A nanobody against a GH146 substrate-binding domain: residue swaps at the interface

The feature that stands out in this binding site is a tryptophan on a strand of the target, its ring lying against two loops of the binder. The target is the glycoside hydrolase GH146 substrate-binding domain-containing protein from Planctomycetota, and the binder is a nanobody, a single antibody domain. Everything below is computed: the structures are modelled, the outcomes are predictions from how a model judged each interface, and nothing was measured.

Target sequence: MTLEQWQTREKQLAEEIAREKELKARTVDEVHIGREQNERDHNLKGENTASGDFGNRRWRHADNGGWFAFDLKVLPDQPQELLVTYWGSDGGNRVFDILIDGVKLTTQRLQNNKPEVFYDQSYPLPEDMTKGKSKVTVRFQAQTRDATAGGIFGLRILKAAGK

Starting nanobody sequence: QVQLQESGGGLVQAGGSLRLSCAASGRISSSGTTGWFRQAPGKEREFVAAIDYSGSKTKYVDSVKGRFTISRDNSKNTVYLEMNSLKPEDTAVYYCGATGSPYGLPPRPSEYEYWGQGTQVTVSS

Co-folded model of the target and the binder:
């Protein structure tokens, strides 16, 4: 390992530590995807859903027009966002709606969005979706009978950045 | 982007053998699966076999187990389907498909986003 390679690795590691520390501080709730007890503690429900391993992480998806959902803690009185982790080379017919308490937040398509890396996607939660609540149900719903919801590798509720 | 090209199809008598190739151009995802599918006239495209990027995991439809072997050579970006003991029921257009999706070896065509144009395999009785 050259000096330049070592210095680059050290900088990258420091950035990763800082990012995880910041995310941890902002986390209101987190589902440990594919960890059976944690998923049960978040009231996992679904149809045609499965979990498995990839890249030292666990995933969940629902094929054949299926869906899966979790209950997550929210705070009733401040801006928040949903953070979902995806595999960047994911594809196929993966178009799904993300719903909060049955109301559509957005539609997500996975189509080689960030080749060969895991990435986080942030979705601001409209305040009317969390105001006065301590919990929401987050559902990933395949858009058509031939579509797949997910895979997801991480799921968090975060306080909005800079708060 | 990945582009796929099948080759190796043709006409063969029952009991014969063929080797299909699926050559990829462009970057192949290390998370990905390559699969072979086939479509007979008037029927839906059906799963035949799949292989992961490392070549260590494979899957076959029951009707071809013991007769067909899927393999890959990553130095050539090519996946092979060796077909032995061919039967008239194996007659179809054979397609290779590829996905960057890391969810095992999916058997459904909708899981694959890249496809070749197909190669005809005809097995005479």
């Amino acid at each position: 390992m050259t000096l330049e390679q070592w210095q680059t690795r050290e900088k990258q590691l420091a950035e990763e530590i800082a990012r995880e520390k910041e995310l941890k501080a902002r986390t209101v709730d987190e589902v440990h995807i594919g960890r059976e007890q944690n998923e049960r503690d978040h009231n996992l429900k679904g149809e045609n859903t499965a979990s498995g391993d990839f890249g030292n992480r666990r995933w969940r998806h629902a094929d054949n027009g299926g869906w899966f959902a979790f209950d997550l803690k929210v705070l009733p009185d401040q801006p928040q966002e949903l953070l979902v982790t995806y595999w960047g080379s994911d594809g196929g017919n993966r178009v799904f709606d993300i719903l909060i308490d049955g109301v559509k937040l957005t539609t997500q398509r996975l189509q080689n969005n960030k080749p060969e890396v895991f990435y986080d996607q942030s979705y601001p939660l409209p305040e009317d979706m969390t105001k006065g609540k301590s919990k929401v149900t987050v559902r990933f719903q395949a858009q058509t009978r031939d579509a797949t919801a997910g895979g997801i590798f991480g799921l968090r509720i975060l306080k909005a950045a800079g708060k | 982007q990945v582009q796929l090209q099948e080759s190796g199809g043709g006409l063969v008598q029952a009991g014969g053998s063929l080797r299909l190739s699926c050559a990829a151009s462009g970057r192949i995802s290390s998370s990905g699966t390559t699969g072979w599918f086939r479509q007979a006239p008037g029927k839906e495209r059906e799963f035949v076999a799949a292989i992961d990027y490392s070549g260590s995991k494979t899957k076959y439809v029951d009707s071809v187990k013991g007769r067909f072997t899927i393999s890959r050579d990553n130095s050539k970006n090519t996946v092979y389907l060796e077909m032995n003991s061919l039967k008239p029921e194996d007659t179809a257009v054979y397609y290779c498909g590829a996905t960057g999706s890391p969810y095992g070896l999916p058997p459904r065509p909708s899981e694959y986003e890249y496809w070749g144009q197909g190669t005809q395999v005809t097995v005479s009785s």

Residues are numbered sequentially along each chain. The tryptophan is target W87. Next to target F54, it packed against binder S31 in CDR1 and P102 in CDR3, and it also took hydrogen bonds from S31 and from the backbone of G100. Further along CDR3, binder S101 hydrogen-bonded to target D90, R94 and the backbone of G91, while Y103 settled among target W59, H61, D90, R94, G151 and F153. Binder S29 and S30 reached target E116, E111 formed a salt bridge with target R94, and E113 lay against target G91 and G92. This starting design was the first reference. A variant predicted to be better became the new reference; otherwise the reference stayed as it was.

Honestly, the S30T/S101M/Y103N mutant looked like a large step backward in the prediction. In the reference, S30 hydrogen-bonded to target E116, S101 to D90, R94 and G91, and Y103 filled the space around W59 and F153. The model no longer settled on a binding pose it trusted, so the new contacts are unknown. Asparagine is smaller than tyrosine and has no ring, which may have mattered, but three swaps came together.

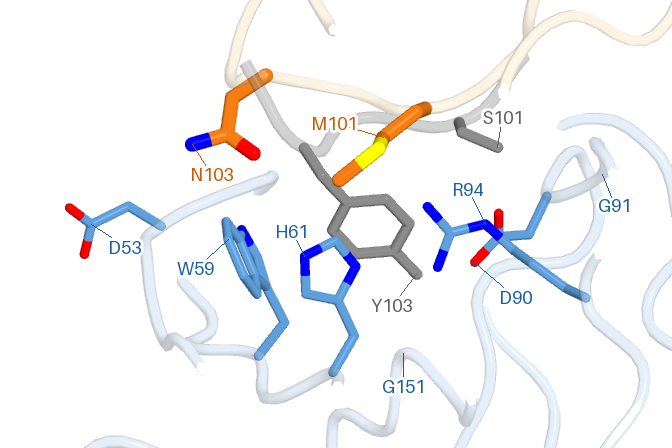
Close-up of Y103N and S101M laid onto the earlier design's pose, with old side chains gray, new ones orange and target residues, including W59, D90 and R94, blue. Only one of the repeated predictions is pictured each time, with dashes for its possible hydrogen bonds; the text counts only contacts that most of the models share.

For S30D/P102Y/Y103Q, the predicted effect was strongly unfavorable for binding. P102 had packed on target F54 and W87, Y103 had sat in its mixed aromatic and polar surroundings, and S30 had bonded to E116. No trustworthy pose came back. Aspartate at position 30 would bring a negative charge toward the negative E116, a likely handicap, though its share of the loss cannot be separated from the others.

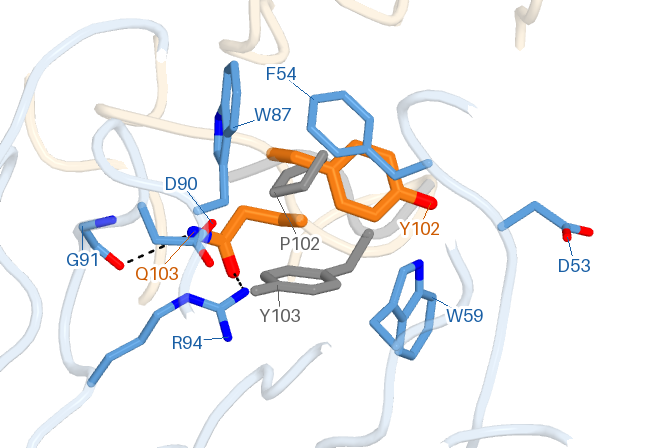
Close-up of P102Y and Y103Q, with target residues including F54, W59, W87 and R94.

The S101M variant was a drop, predicted to bind the target much worse. Here the swap stood alone. S101 had used its small polar side chain to reach target D90, R94 and the backbone of G91. Methionine is larger and cannot replace those hydrogen bonds, which probably explains why the modelled complex lost its reliable pose.

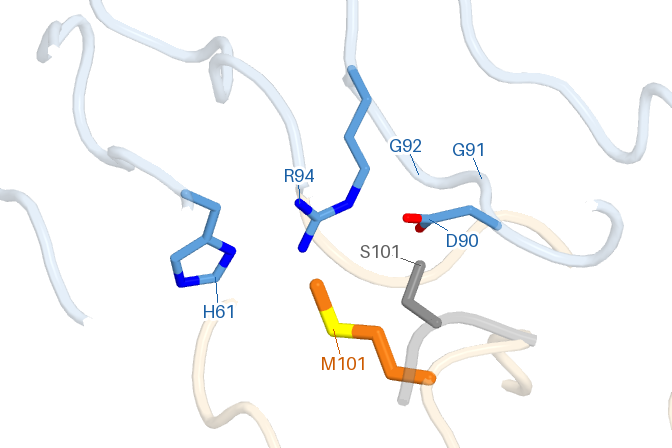
Close-up of S101M laid onto the earlier design's pose, with target residues including D90, G91 and R94.

Following S31W/S101Q/P102F, this binder was predicted to bind the target far less tightly. S31 and P102 had both packed on target F54 and W87, and S101 had made its polar contacts beside them. The prediction gave no dependable arrangement for the new side chains. All three are bulkier than the ones they replaced, so crowding is a reasonable inference, with no way to say which one counted most.

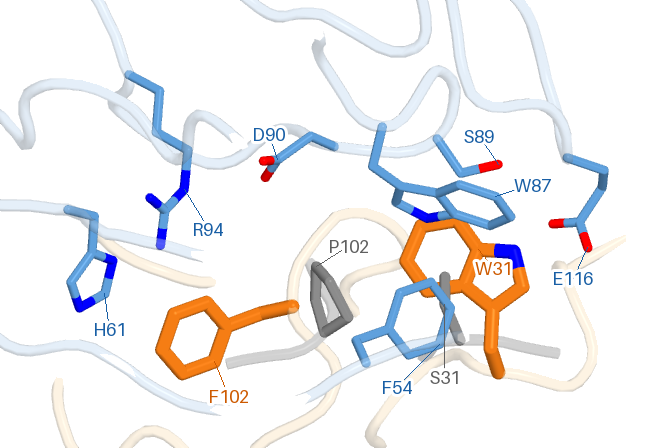
Close-up of P102F and S31W laid onto the earlier design's pose, with target residues including F54, W87 and E116.

The S30N/G100P/S101N variant's predicted binding underperformed the reference by a wide margin. G100 had offered its backbone to target W87, S30 had bonded to E116, and S101 had bonded to D90, R94 and G91. Afterward the pose was too uncertain to read. Proline is more rigid than glycine and may have disturbed the loop, but the two asparagines changed at the same time.

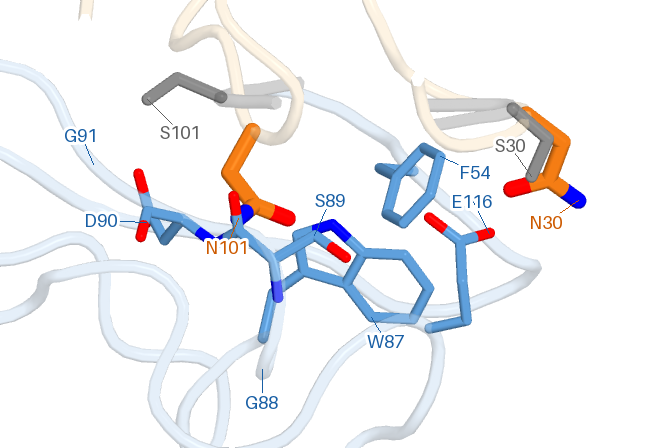
Close-up of S101N and S30N laid onto the earlier design's pose, with target residues including W87, D90 and E116.

Honestly, the S31T/Y103G/R108V mutant looked like a large step backward, as predicted. S31 had touched target F54 and W87, Y103 had made its broad set of contacts, and R108 had only grazed D63 and N64. The model could not place the variant with confidence. Glycine has no side chain to fill the tyrosine's space, a plausible cause that the companion swaps leave unproven.

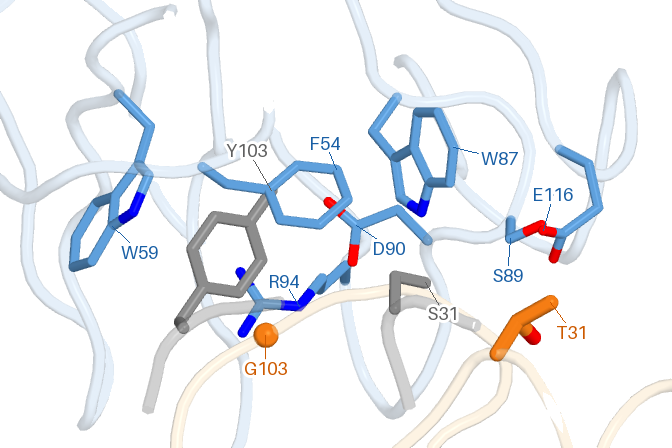
Close-up of Y103G and S31T laid onto the earlier design's pose, with target residues including F54, W59, W87 and R94.

For S31M/P102V/E111Y, the predicted effect was again strongly unfavorable. S31 and P102 had lined the contact with target F54 and W87, and E111 had paired its negative charge with positive R94. Tyrosine carries no such charge, so that salt bridge could not be kept. Since the complex had no credible pose, the damage cannot be assigned to any one position.

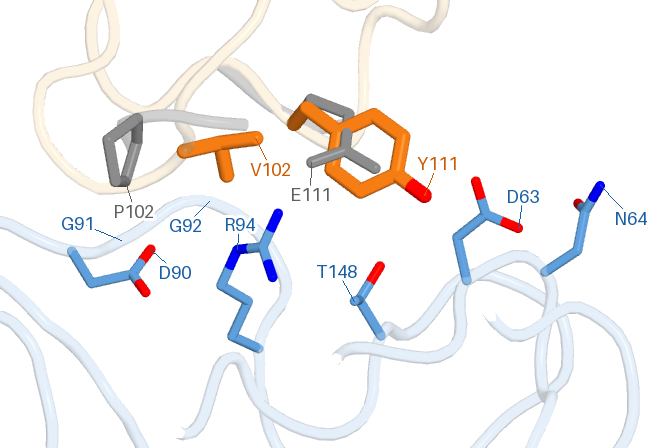
Close-up of P102V and E111Y laid onto the earlier design's pose, with target residues including D63, G92 and R94.

The G100L/Y103F/S110G variant was a drop, with binding predicted to be much worse. G100 had bonded to target W87 through its backbone, S110 had done the same with the backbone of N93, and Y103 had bonded to D90 and the backbone of G151 while packing on W59 and its neighbors. Phenylalanine keeps the ring but loses the hydroxyl, and leucine adds bulk where there was none. Either could have contributed; the model offered no firm pose to decide.

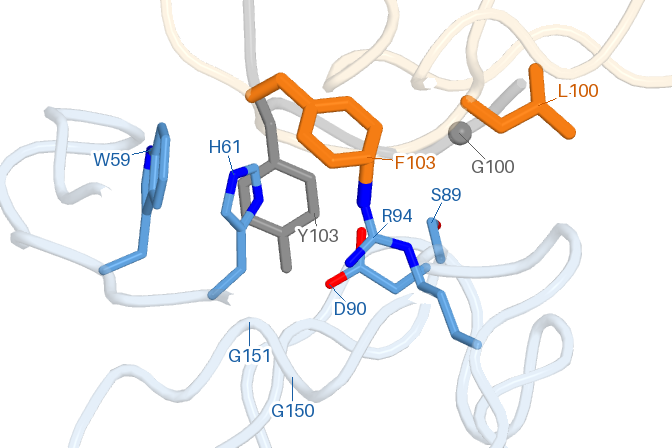
Close-up of Y103F and G100L, with target residues including W59, D90 and G151.

Following R27H/S31W/R108N, this binder was predicted to bind far less tightly. R27 had lain against target E116, S31 against F54 and W87, and R108 had made only slight contact with D63 and N64. The resulting interface could not be modelled with any certainty. Tryptophan is far larger than serine, and a poor fit beside W87 is one possible reason among three changes.

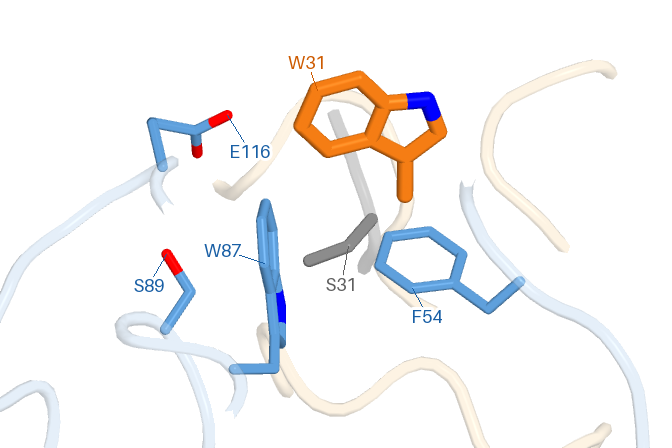
Close-up of S31W, with target residues F54, W87, S89 and E116.

The S54G variant's predicted binding outperformed the reference. Position 54 is in CDR2, and neither the serine nor the glycine held a steady contact with the target. The contacts therefore do not explain the gain. S54G was carried into the new reference.

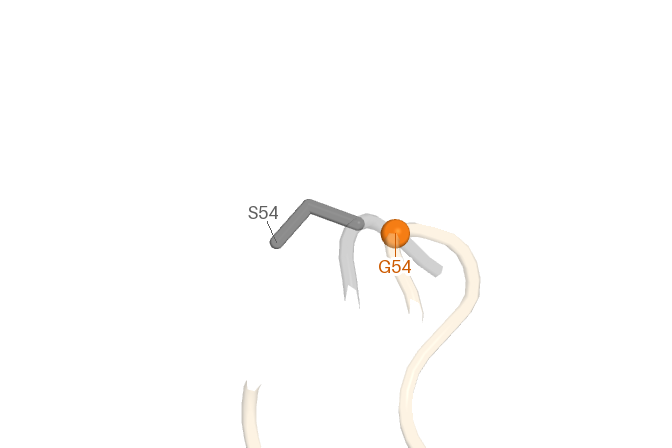
Close-up of S54G, with no target residue close enough to be drawn.

Honestly, the T33S/E111K/E113D mutant looked like an improvement in the prediction. E111 had by then only skimmed target G92 and R94. K111 formed a salt bridge with D63, hydrogen-bonded to T148 and to the backbones of G92 and D146, and packed on G92. D113 kept the hydrogen bond to the backbone of G92 and still packed on G91, while position 33 had no steady contact either way. The hydrogen bonds from S30 to E116 and from S101 to R94 disappeared. Lysine's positive charge suits the acidic D63, which may have outweighed those losses, but the swaps were not separated. All three joined the reference.

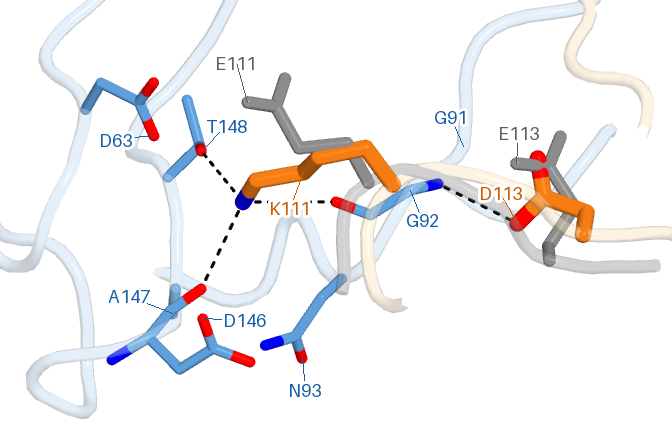
Close-up of E111K and E113D, with target residues including D63, G92, D146 and T148.

For S31M/G100Y/D113T, the predicted effect was strongly unfavorable. S31 had touched target F54 and W87, G100 had bonded to W87 through its backbone, and D113 had held G91 and G92. No pose could be relied on afterward. A tyrosine in place of glycine adds a great deal of bulk, a likely problem, and threonine also gives up the aspartate's charge.

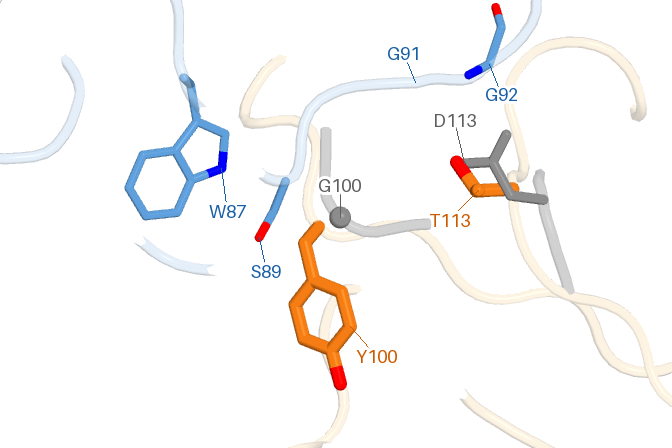
Close-up of G100Y and D113T, with target residues W87, S89, G91 and G92.

The I28L/G54S/T99N variant was a keeper, predicted to bind the target better. It restored the original serine at position 54, alongside small changes in CDR1 and CDR3. None of the three positions had a steady target contact before or after, so the interface gives no reason for the gain, and no single swap can claim it. All three were carried forward.

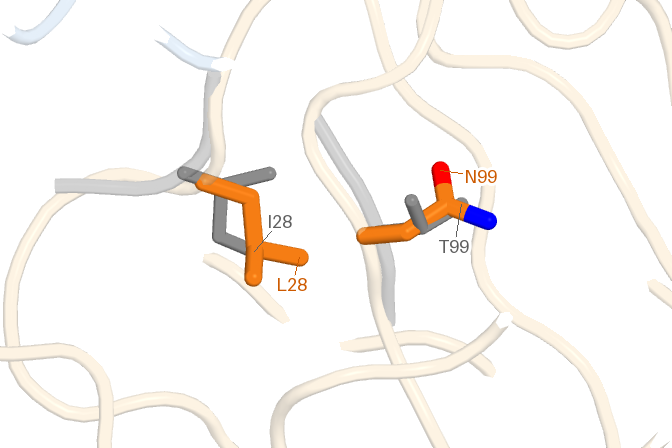
Close-up of I28L and T99N, with no target residue close enough to be drawn.

Following R108Y, this binder was predicted to bind the target less tightly, a plain loss rather than a collapse. In this reference, R108 formed salt bridges with target D63 and D146 and a hydrogen bond to N64. Y108 had no steady contact, and the hydrogen bond from binder S110 to D146 went too. Tyrosine lacks the positive charge that the two aspartates had been matched with, the probable reason for the loss.

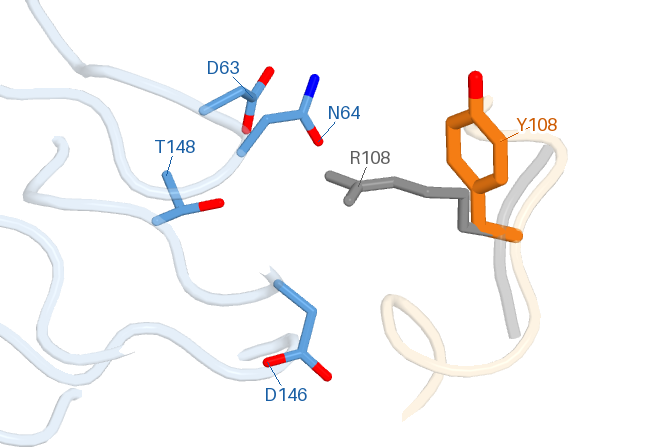
Close-up of R108Y, with target residues D63, N64, D146 and T148.

The G100E variant's predicted binding underperformed the reference by a large margin. This swap was alone, at the glycine whose backbone bonded to target W87. The model lost its grip on the complex. Glutamate adds a sizeable, charged side chain where there had been none, and the site probably has little room for it.

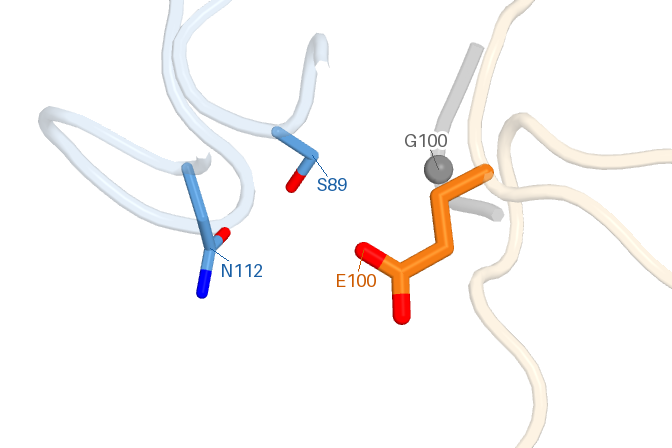
Close-up of G100E, with target residues S89 and N112.

Honestly, the S101Y/Y103I/S110H mutant looked like a large step backward in the prediction. S101 had bonded to target D90 and the backbone of G91, Y103 had packed widely and bonded to D90, and S110 had bonded to D146. No secure pose remained. Isoleucine is greasy but has neither ring nor hydroxyl, so it could not repeat the tyrosine's mixed role; how much that cost is unclear with two other changes present.

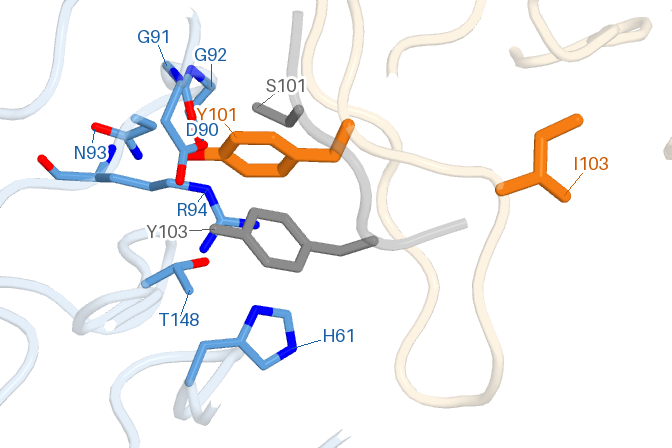
Close-up of Y103I and S101Y laid onto the earlier design's pose, with target residues including H61, D90, G91 and R94.

For S29N/S31F/D113H, the predicted effect was strongly unfavorable, although this time a pose could be read. N29 lost the hydrogen bond to target E116, and F31 lost steady contact with F54 and W87. H113 kept the aspartate's contacts with G91 and G92. Elsewhere, binder P102 no longer packed on W87 and R108 gave up its salt bridges with D63 and D146. New contacts from binder Y53 to F54 and from Y103 to the backbone of G151 did not make up for this. The larger phenylalanine may have fitted poorly, but the swaps remain entangled.

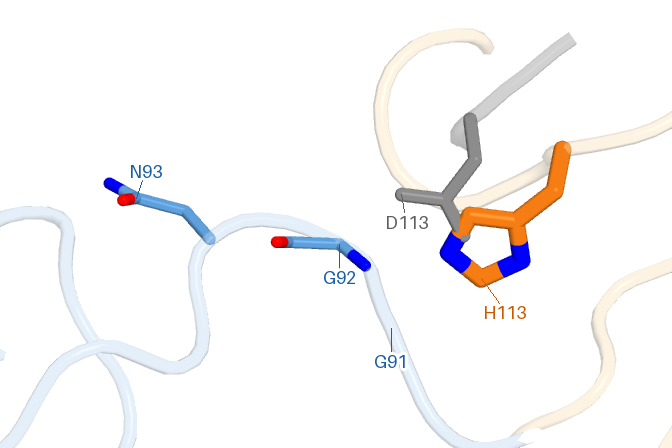
Close-up of D113H, with target residues G91, G92 and N93.

The P102D variant was a drop, predicted to bind much worse. It was a lone swap at the proline that packed on target F54 and W87. The complex came back without a believable pose. A charged aspartate is poorly suited to two aromatic rings, the likeliest explanation.

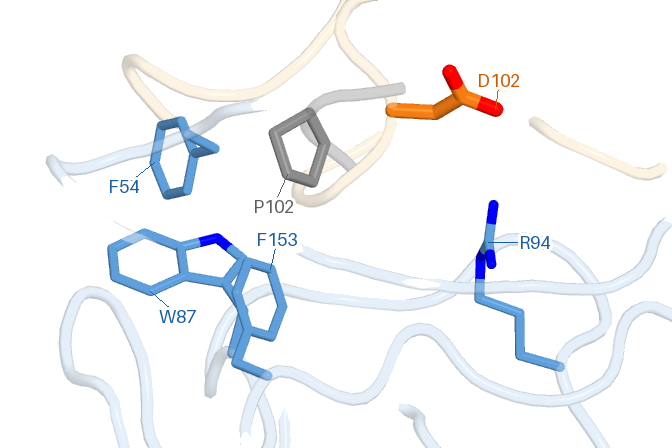
Close-up of P102D laid onto the earlier design's pose, with target residues F54, W87, R94 and F153.

The best design overall was therefore the I28L/G54S/T99N variant, predicted to bind far better than the starting nanobody. It differs from the start by I28L, T33S, T99N, E111K and E113D, with position 54 back to serine.

Final nanobody sequence: QVQLQESGGGLVQAGGSLRLSCAASGRLSSSGSTGWFRQAPGKEREFVAAIDYSGSKTKYVDSVKGRFTISRDNSKNTVYLEMNSLKPEDTAVYYCGANGSPYGLPPRPSKYDYWGQGTQVTVSS

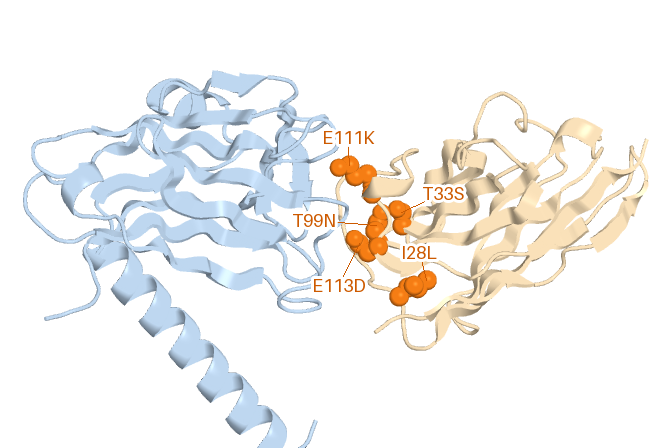
The whole final complex, with the target pale blue, the binder pale orange and the side chains that differ from the start shown as orange spheres.

What the predictions favor for this target is a CDR3 that does several jobs at once. At the aromatic patch of target F54 and W87, they favor a compact, uncharged residue at binder position 102: proline held, and aspartate alone was enough to undo the pose. Position 100 is best left as glycine; glutamate failed alone, and proline, leucine and tyrosine failed in company. Position 101 favors a small polar side chain facing target D90 and G91. Methionine failed there alone, and the larger glutamine, asparagine and tyrosine fared no better in combinations.

Near target D63 and D146, positive charge looks valuable. Arginine at 108 was supported by a single swap, while lysine at 111 gained contacts but arrived with two other changes. At 113, a short acidic side chain reaching the backbone of G92 was compatible with the best design, though its own contribution is unknown.

Tyrosine at 103 and serine at 31 deserve caution. Every replacement was predicted to do badly, but always alongside other swaps, so their importance is likely rather than shown. The contacts from S30 to target E116 seem dispensable, since they vanished in a variant predicted to be better. Positions 28, 33, 54 and 99 lie away from steady contact, and the gains that involved them remain unexplained. Above all, the predictions advise against bulk at 100, charge at 102 and loss of positive charge at 108.